A binder at this site on the endoribonuclease YbeY from Nitrosomonadales had to cover exposed aromatic and aliphatic side chains while accommodating the acidic and basic groups scattered among them. The structures and binding effects described here are model predictions, and experiments might show something different.

The target sequence was: MIRVHIQDVINKKNALTGPVCKKIFSSVWKKDAEITVRITAASESQELNHHYRNQNKPTNILSFNIESNKSLIGDLVLCHDIVKKEAKAQNKKIKDHYIHLVLHGFLHLMGHDHINEKDRLIMEKIEIKTLKLFNIQNPYISHD

The starting minibinder, 64 residues long, was: MDWKERLKFYIKAYKKNGSLARLAIAILAKAVKNGEGDDPEVKELVEEVMKNPELAEKFKKLLS

Here is the predicted structure of the unmutated complex.
Amino acid sequence: MIRVHIQDVINKKNALTGPVCKKIFSSVWKKDAEITVRITAASESQELNHHYRNQNKPTNILSFNIESNKSLIGDLVLCHDIVKKEAKAQNKKIKDHYIHLVLHGFLHLMGHDHINEKDRLIMEKIEIKTLKLFNIQNPYISHD
Amino acid sequence: MDWKERLKFYIKAYKKNGSLARLAIAILAKAVKNGEGDDPEVKELVEEVMKNPELAEKFKKLLS
């Protein structure tokens, strides 16, 4: 069973709802999970990124978890201003960029990474396949 | 980052912005169940959680 908690701190009526996130996560995860999806301002994103990753700037998404044997438990923290800026720069709907980023962050909670080429391609393949369920174009077209 | 440092970070984030509370409570409950409840740092953090009725209720449920 997948439980999703939405925390829209900036009250911007974004596309990330509980049902949408649950659909995203259930497409790649078949076990129990409890996920908080928090949409926040640049000041909080910067502070978290500074203290967690030693990078004193806001970022599009941060993933935080705890170790659990049976359930995936984590928080995904998205910075609205960075997501909006990236969507504009990439000529994407902000909704589509949110969906891609929250999927990307969830794959990290599952233990995926992109440190090397092989792992990056695996992660990208999962993302491309999953985004098709939401009629979102392959975000990696220039890479293949 | 060890579990105490991660717990302190999550509690600090909660106190400042209201974020990461579920993770803080989960680590803290696991620590108590694993016999760390007498550790002075853990006790202080339990007291902090118990000051917030909503968090305290969720924390007690995880211990049960």

The binder's first helix lay against target helix residues, including L48 and Y52, and against F64 on a strand. A short loop and the second helix continued across the target's strands. Each round edited the parent, the best design up to that point.

Following N to F at position 17, in the first helix, predicted binding was enhanced. The asparagine had hydrogen-bonded to target E47. Phenylalanine instead lay against both E44 and E47 and kept the backbone hydrogen bond to target R38. Covering the glutamates' methylene groups probably outweighed losing the E47 bond and another between binder R22 and target H5. This variant became the parent.

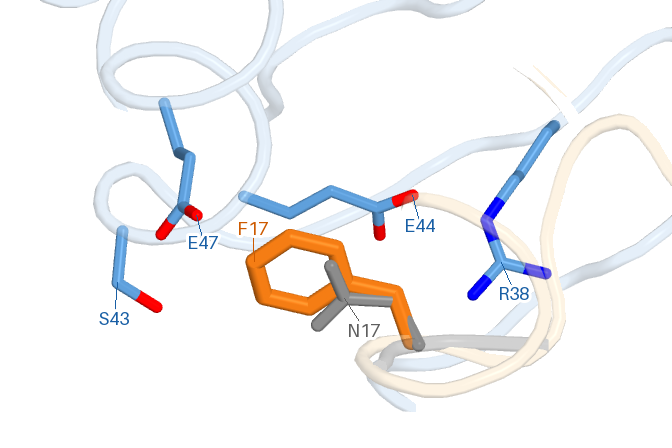
N to F at position 17, with the old side chain gray, the new one orange, and target R38, S43, E44 and E47 blue. These views use one predicted model apiece and draw its polar contacts as dashes; only those that persist from model to model count as bonds in the text.

In the variant with Y to F at position 10, the binder's modelled hold was essentially unchanged. This first-helix ring still rested on target F64 but lost its hydrogen bond to the N65 backbone, suggesting that the hydroxyl contributed little. The parent kept tyrosine.

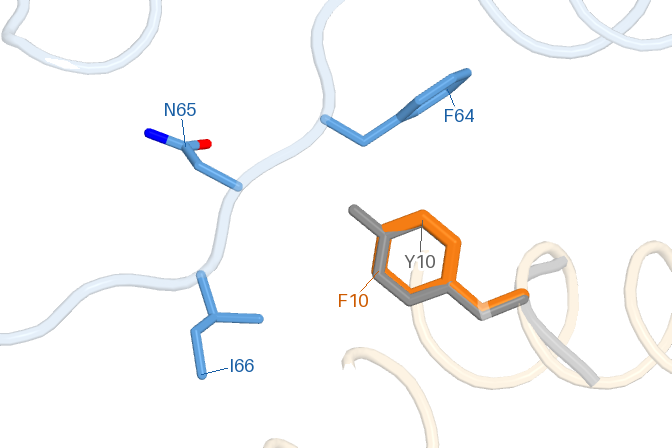
Y to F at position 10, beside target F64, N65 and I66.

With F to R at position 17 and R to T at position 22, the complex was predicted to be far looser. Binder F17 had covered target E44 and E47, while R22, in the second helix, had touched target H5 and formed a salt bridge with E34. The variant could not be placed reliably, and neither edit could be blamed alone.

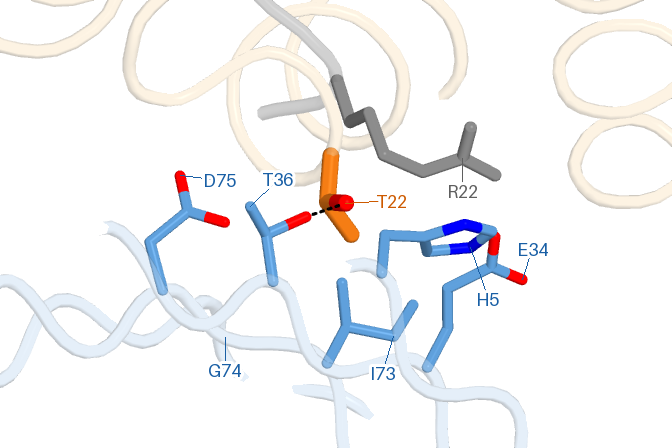
R to T at position 22, near target H5, E34 and T36.

As a result of F to E at position 9, much of the computed affinity was lost. This first-helix phenylalanine had nestled among target L48, H51, Y52 and F64. No dependable binding arrangement emerged with glutamate, presumably because burying a charge among those largely nonpolar groups was costly.

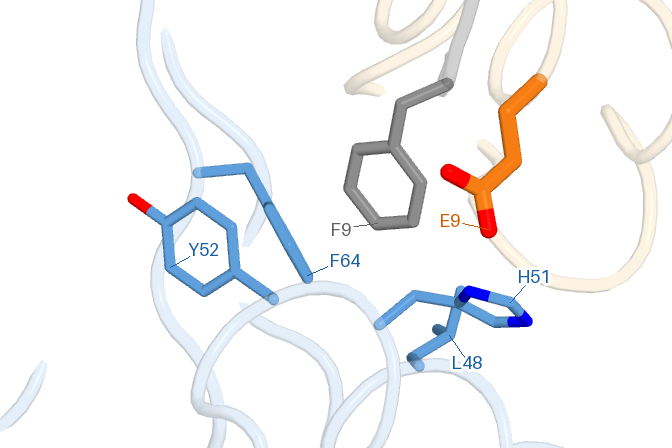
F to E at position 9, laid onto the parent's pose among target L48, H51, Y52 and F64.

L to N at position 20 was modelled as a severe impairment. Leucine had reached from the binder's loop to target F64 and D75, whereas the variant had no clear placement. Asparagine is similar in size, so its polarity was the likelier problem.

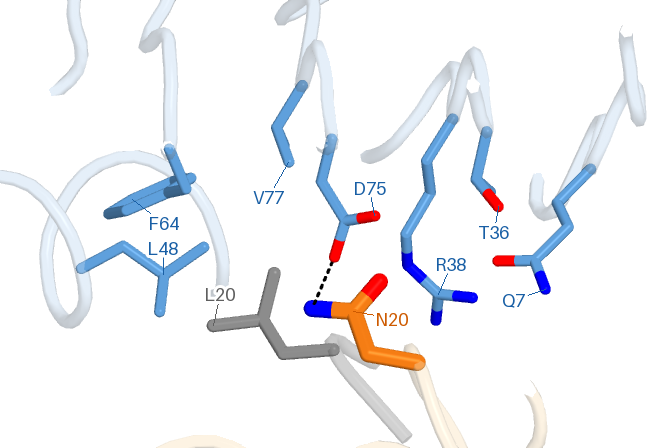
L to N at position 20, near target F64, D75 and V77.

Following G to W at position 18, predicted binding was sharply reduced. The loop glycine had only grazed target R38, yet tryptophan left the binder's position uncertain. The turn may have needed glycine's backbone freedom, or lacked room for an indole.

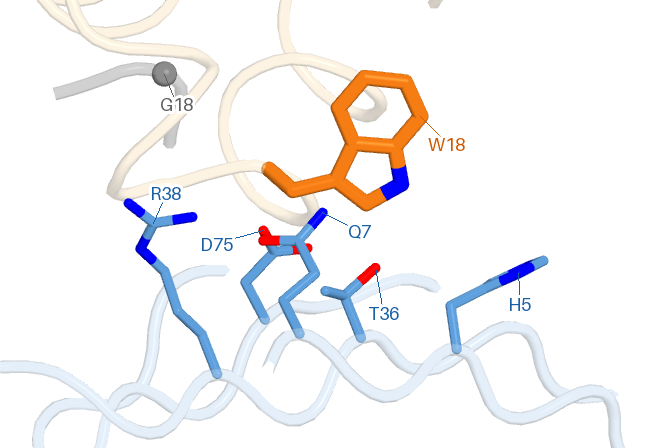
G to W at position 18, laid onto the parent's pose near target Q7, T36 and R38.

In the variant with I to L at position 27 and N to H at position 52, the computed hold was stronger. Leucine, in the second helix, met target I66 just as isoleucine had, and loop position 52 made no lasting target contact before or after. The contacts did not explain the gain or assign it to either edit. Both were carried forward.

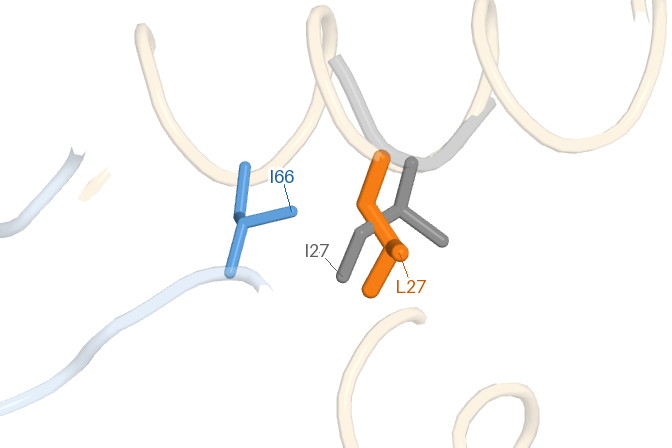
I to L at position 27, beside target I66.

The complex bearing Y to L at position 10 was predicted to be looser than the parent's. Leucine kept neither the contact with target F64 nor the bond to N65, and binder R6 lost a salt bridge to target E67. Since phenylalanine had been tolerated, the aromatic ring seemed to be what mattered.

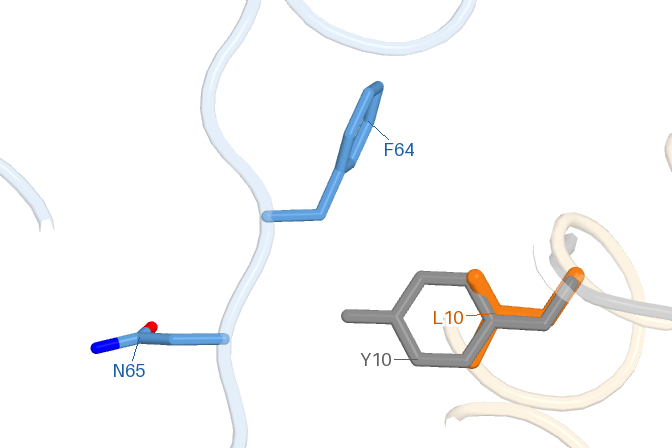
Y to L at position 10, with target F64 and N65.

As a result of F to N at position 9, expected affinity fell steeply. Without the ring against target L48, H51, Y52 and F64, the binder had no convincing placement. A neutral amide had now fared like glutamate, pointing to lost nonpolar packing more than to charge alone.

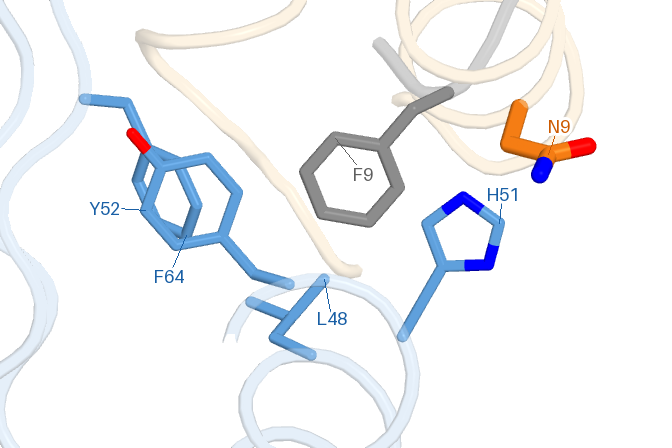
F to N at position 9, laid onto the parent's pose among target L48, H51, Y52 and F64.

I to A at position 25 was a predicted improvement, and the variant became the parent. Neither side chain at this second-helix position made steady contact with the target, so the interface offered no explanation. Alanine's greater helix propensity may have helped the binder's own fold.

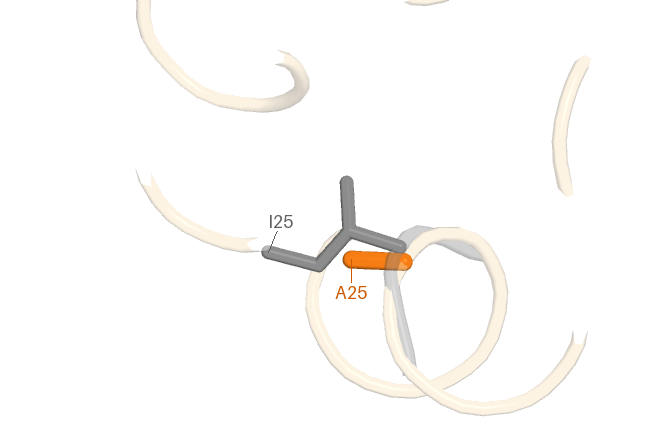
I to A at position 25, with no target residue close enough to draw.

Following S to W at position 19, modelled binding was greatly reduced. The loop serine had sat against target R38 and hydrogen-bonded to E44. The variant gave no trustworthy complex, plausibly because tryptophan removed the hydroxyl and crowded a tight polar spot.

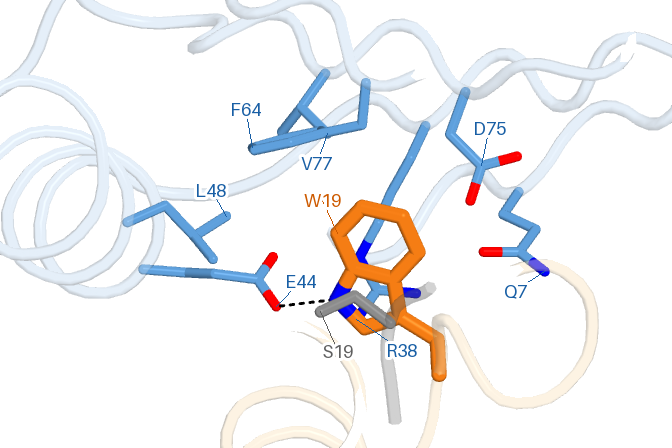
S to W at position 19, near target R38, E44 and L48.

In the variant with R to S at position 22 and L to E at position 27, the predicted hold was weaker. Serine gave up target H5 and the E34 salt bridge and merely brushed T36, while glutamate still lay against target I66. Binder A26 gained contact with I66, and binder L23 lost target G74. Either the missing ion pair or a charge beside isoleucine could have been responsible.

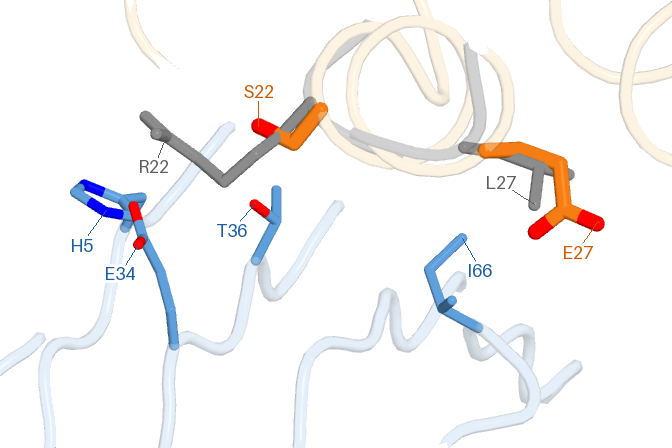
R to S at position 22 and L to E at position 27, with target H5, E34, T36 and I66.

The complex bearing L to E at position 23 was computed to be far looser. This second-helix leucine had fitted against target F64, N65, I73, G74 and D75. Glutamate yielded no reliable arrangement, and would probably have been both partly buried and repelled by D75.

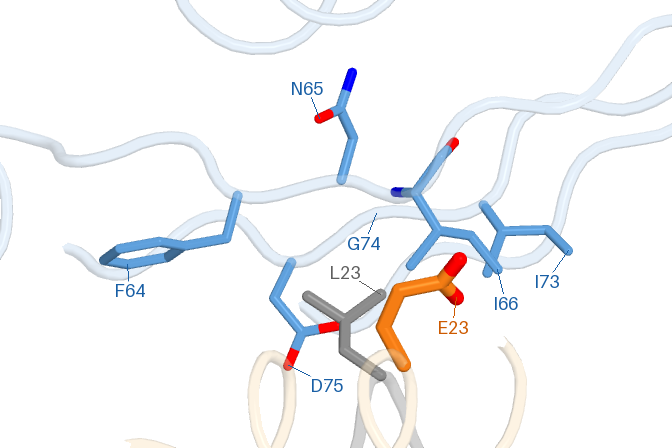
L to E at position 23, laid onto the parent's pose near target F64, I73 and D75.

As a result of L to K at position 23 and A to W at position 26, much of the predicted affinity was lost. Leucine had occupied the patch around target F64 and I73, and alanine had just skimmed target I66. The variant could not be positioned with confidence; buried charge, added bulk or both may have contributed.

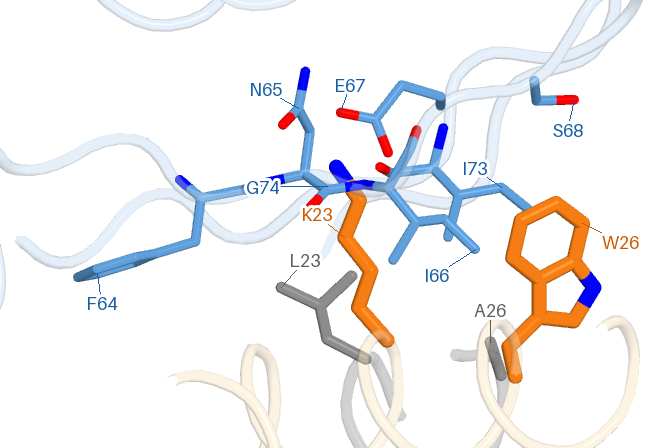
L to K at position 23 and A to W at position 26, laid onto the parent's pose near target F64, I66 and I73.

L to W at position 20 came out as a large computed impairment. Leucine's fit against target F64 and D75 gave way to an ill-defined complex. Taken with the asparagine round, this suggested that the position needed moderate size as well as nonpolar character.

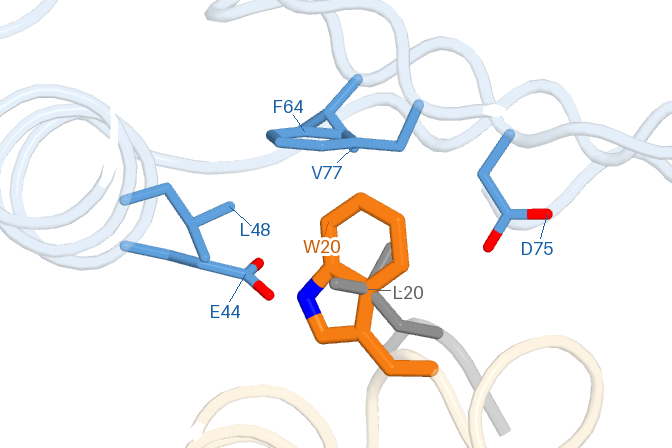
L to W at position 20, near target L48, F64 and D75.

Following L to Y at position 23, expected binding was much reduced, and the binder's placement was unresolved. The patch from target F64 to I73 and G74 apparently suited a compact aliphatic group better than either a charge or a larger ring.

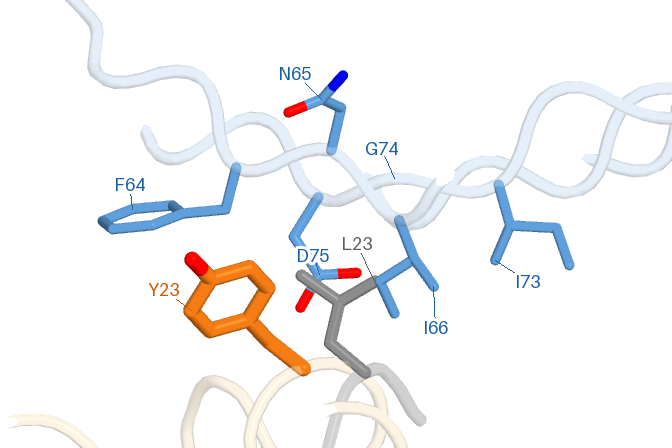
L to Y at position 23, with target F64, I73, G74 and D75.

In the variant with R to P at position 22, the modelled hold was far weaker. Proline lost target H5 and the E34 salt bridge, making only glancing contact with T36 and D75. Every replacement of this arginine had accompanied a decline, consistent with a useful ion pair, though proline may also have disturbed the helix.

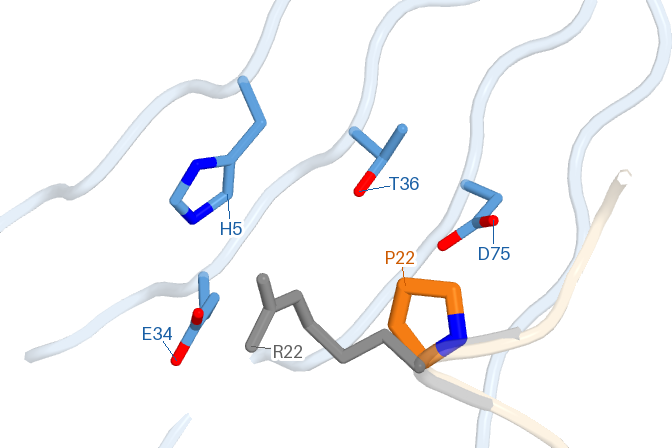
R to P at position 22, with target H5, E34, T36 and D75.

The complex bearing Y to A at position 10 was predicted to be far looser. Alanine reached neither target F64 nor N65. Binder L23 also lost target N65, I73 and G74, although binder R22 picked up I73. The penalty exceeded leucine's, suggesting that bulk here also helped to seat the second helix.

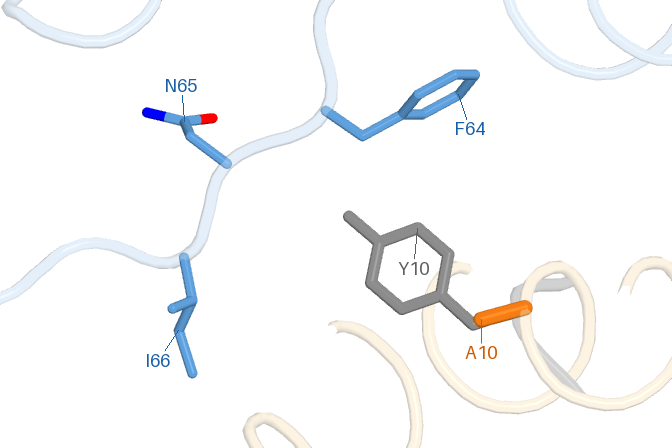
Y to A at position 10, with target F64, N65 and I66.

The best design combined N to F at position 17, I to A at position 25, I to L at position 27 and N to H at position 52. It was predicted to bind far better than the start, with a confidently modelled interface.

Its sequence was: MDWKERLKFYIKAYKKFGSLARLAAALLAKAVKNGEGDDPEVKELVEEVMKHPELAEKFKKLLS

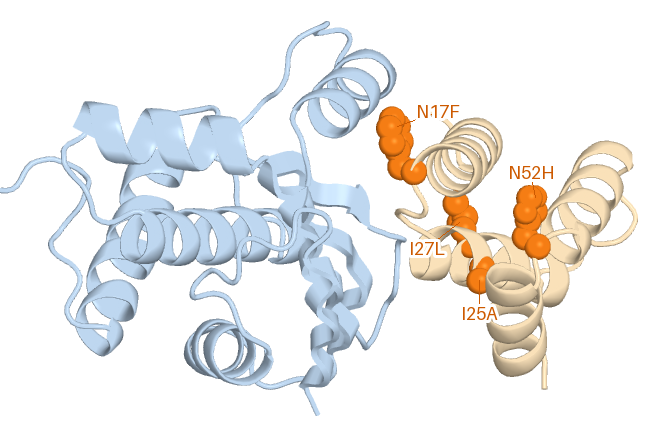
The whole final complex, with the target pale blue, the binder pale orange, and side chains that differ from the start as orange spheres.

The predictions favored a binder that surrounded target F64 with well-fitted nonpolar side chains: phenylalanine at position 9, tyrosine or phenylalanine at 10, and leucines at 20 and 23. Around that core, they favored phenylalanine at 17 over target E44 and E47, small loop residues at 18 and 19, and arginine at 22 paired with target E34. Alanine was preferred at 25, away from the interface, while leucine at 27, against target I66, helped in a pairing with histidine at 52 that was never separated. They argued against polar or charged groups at binder positions 9, 20 and 23, large rings at 18, 19, 20 and 23, proline at 22, and removal of the ring at 10.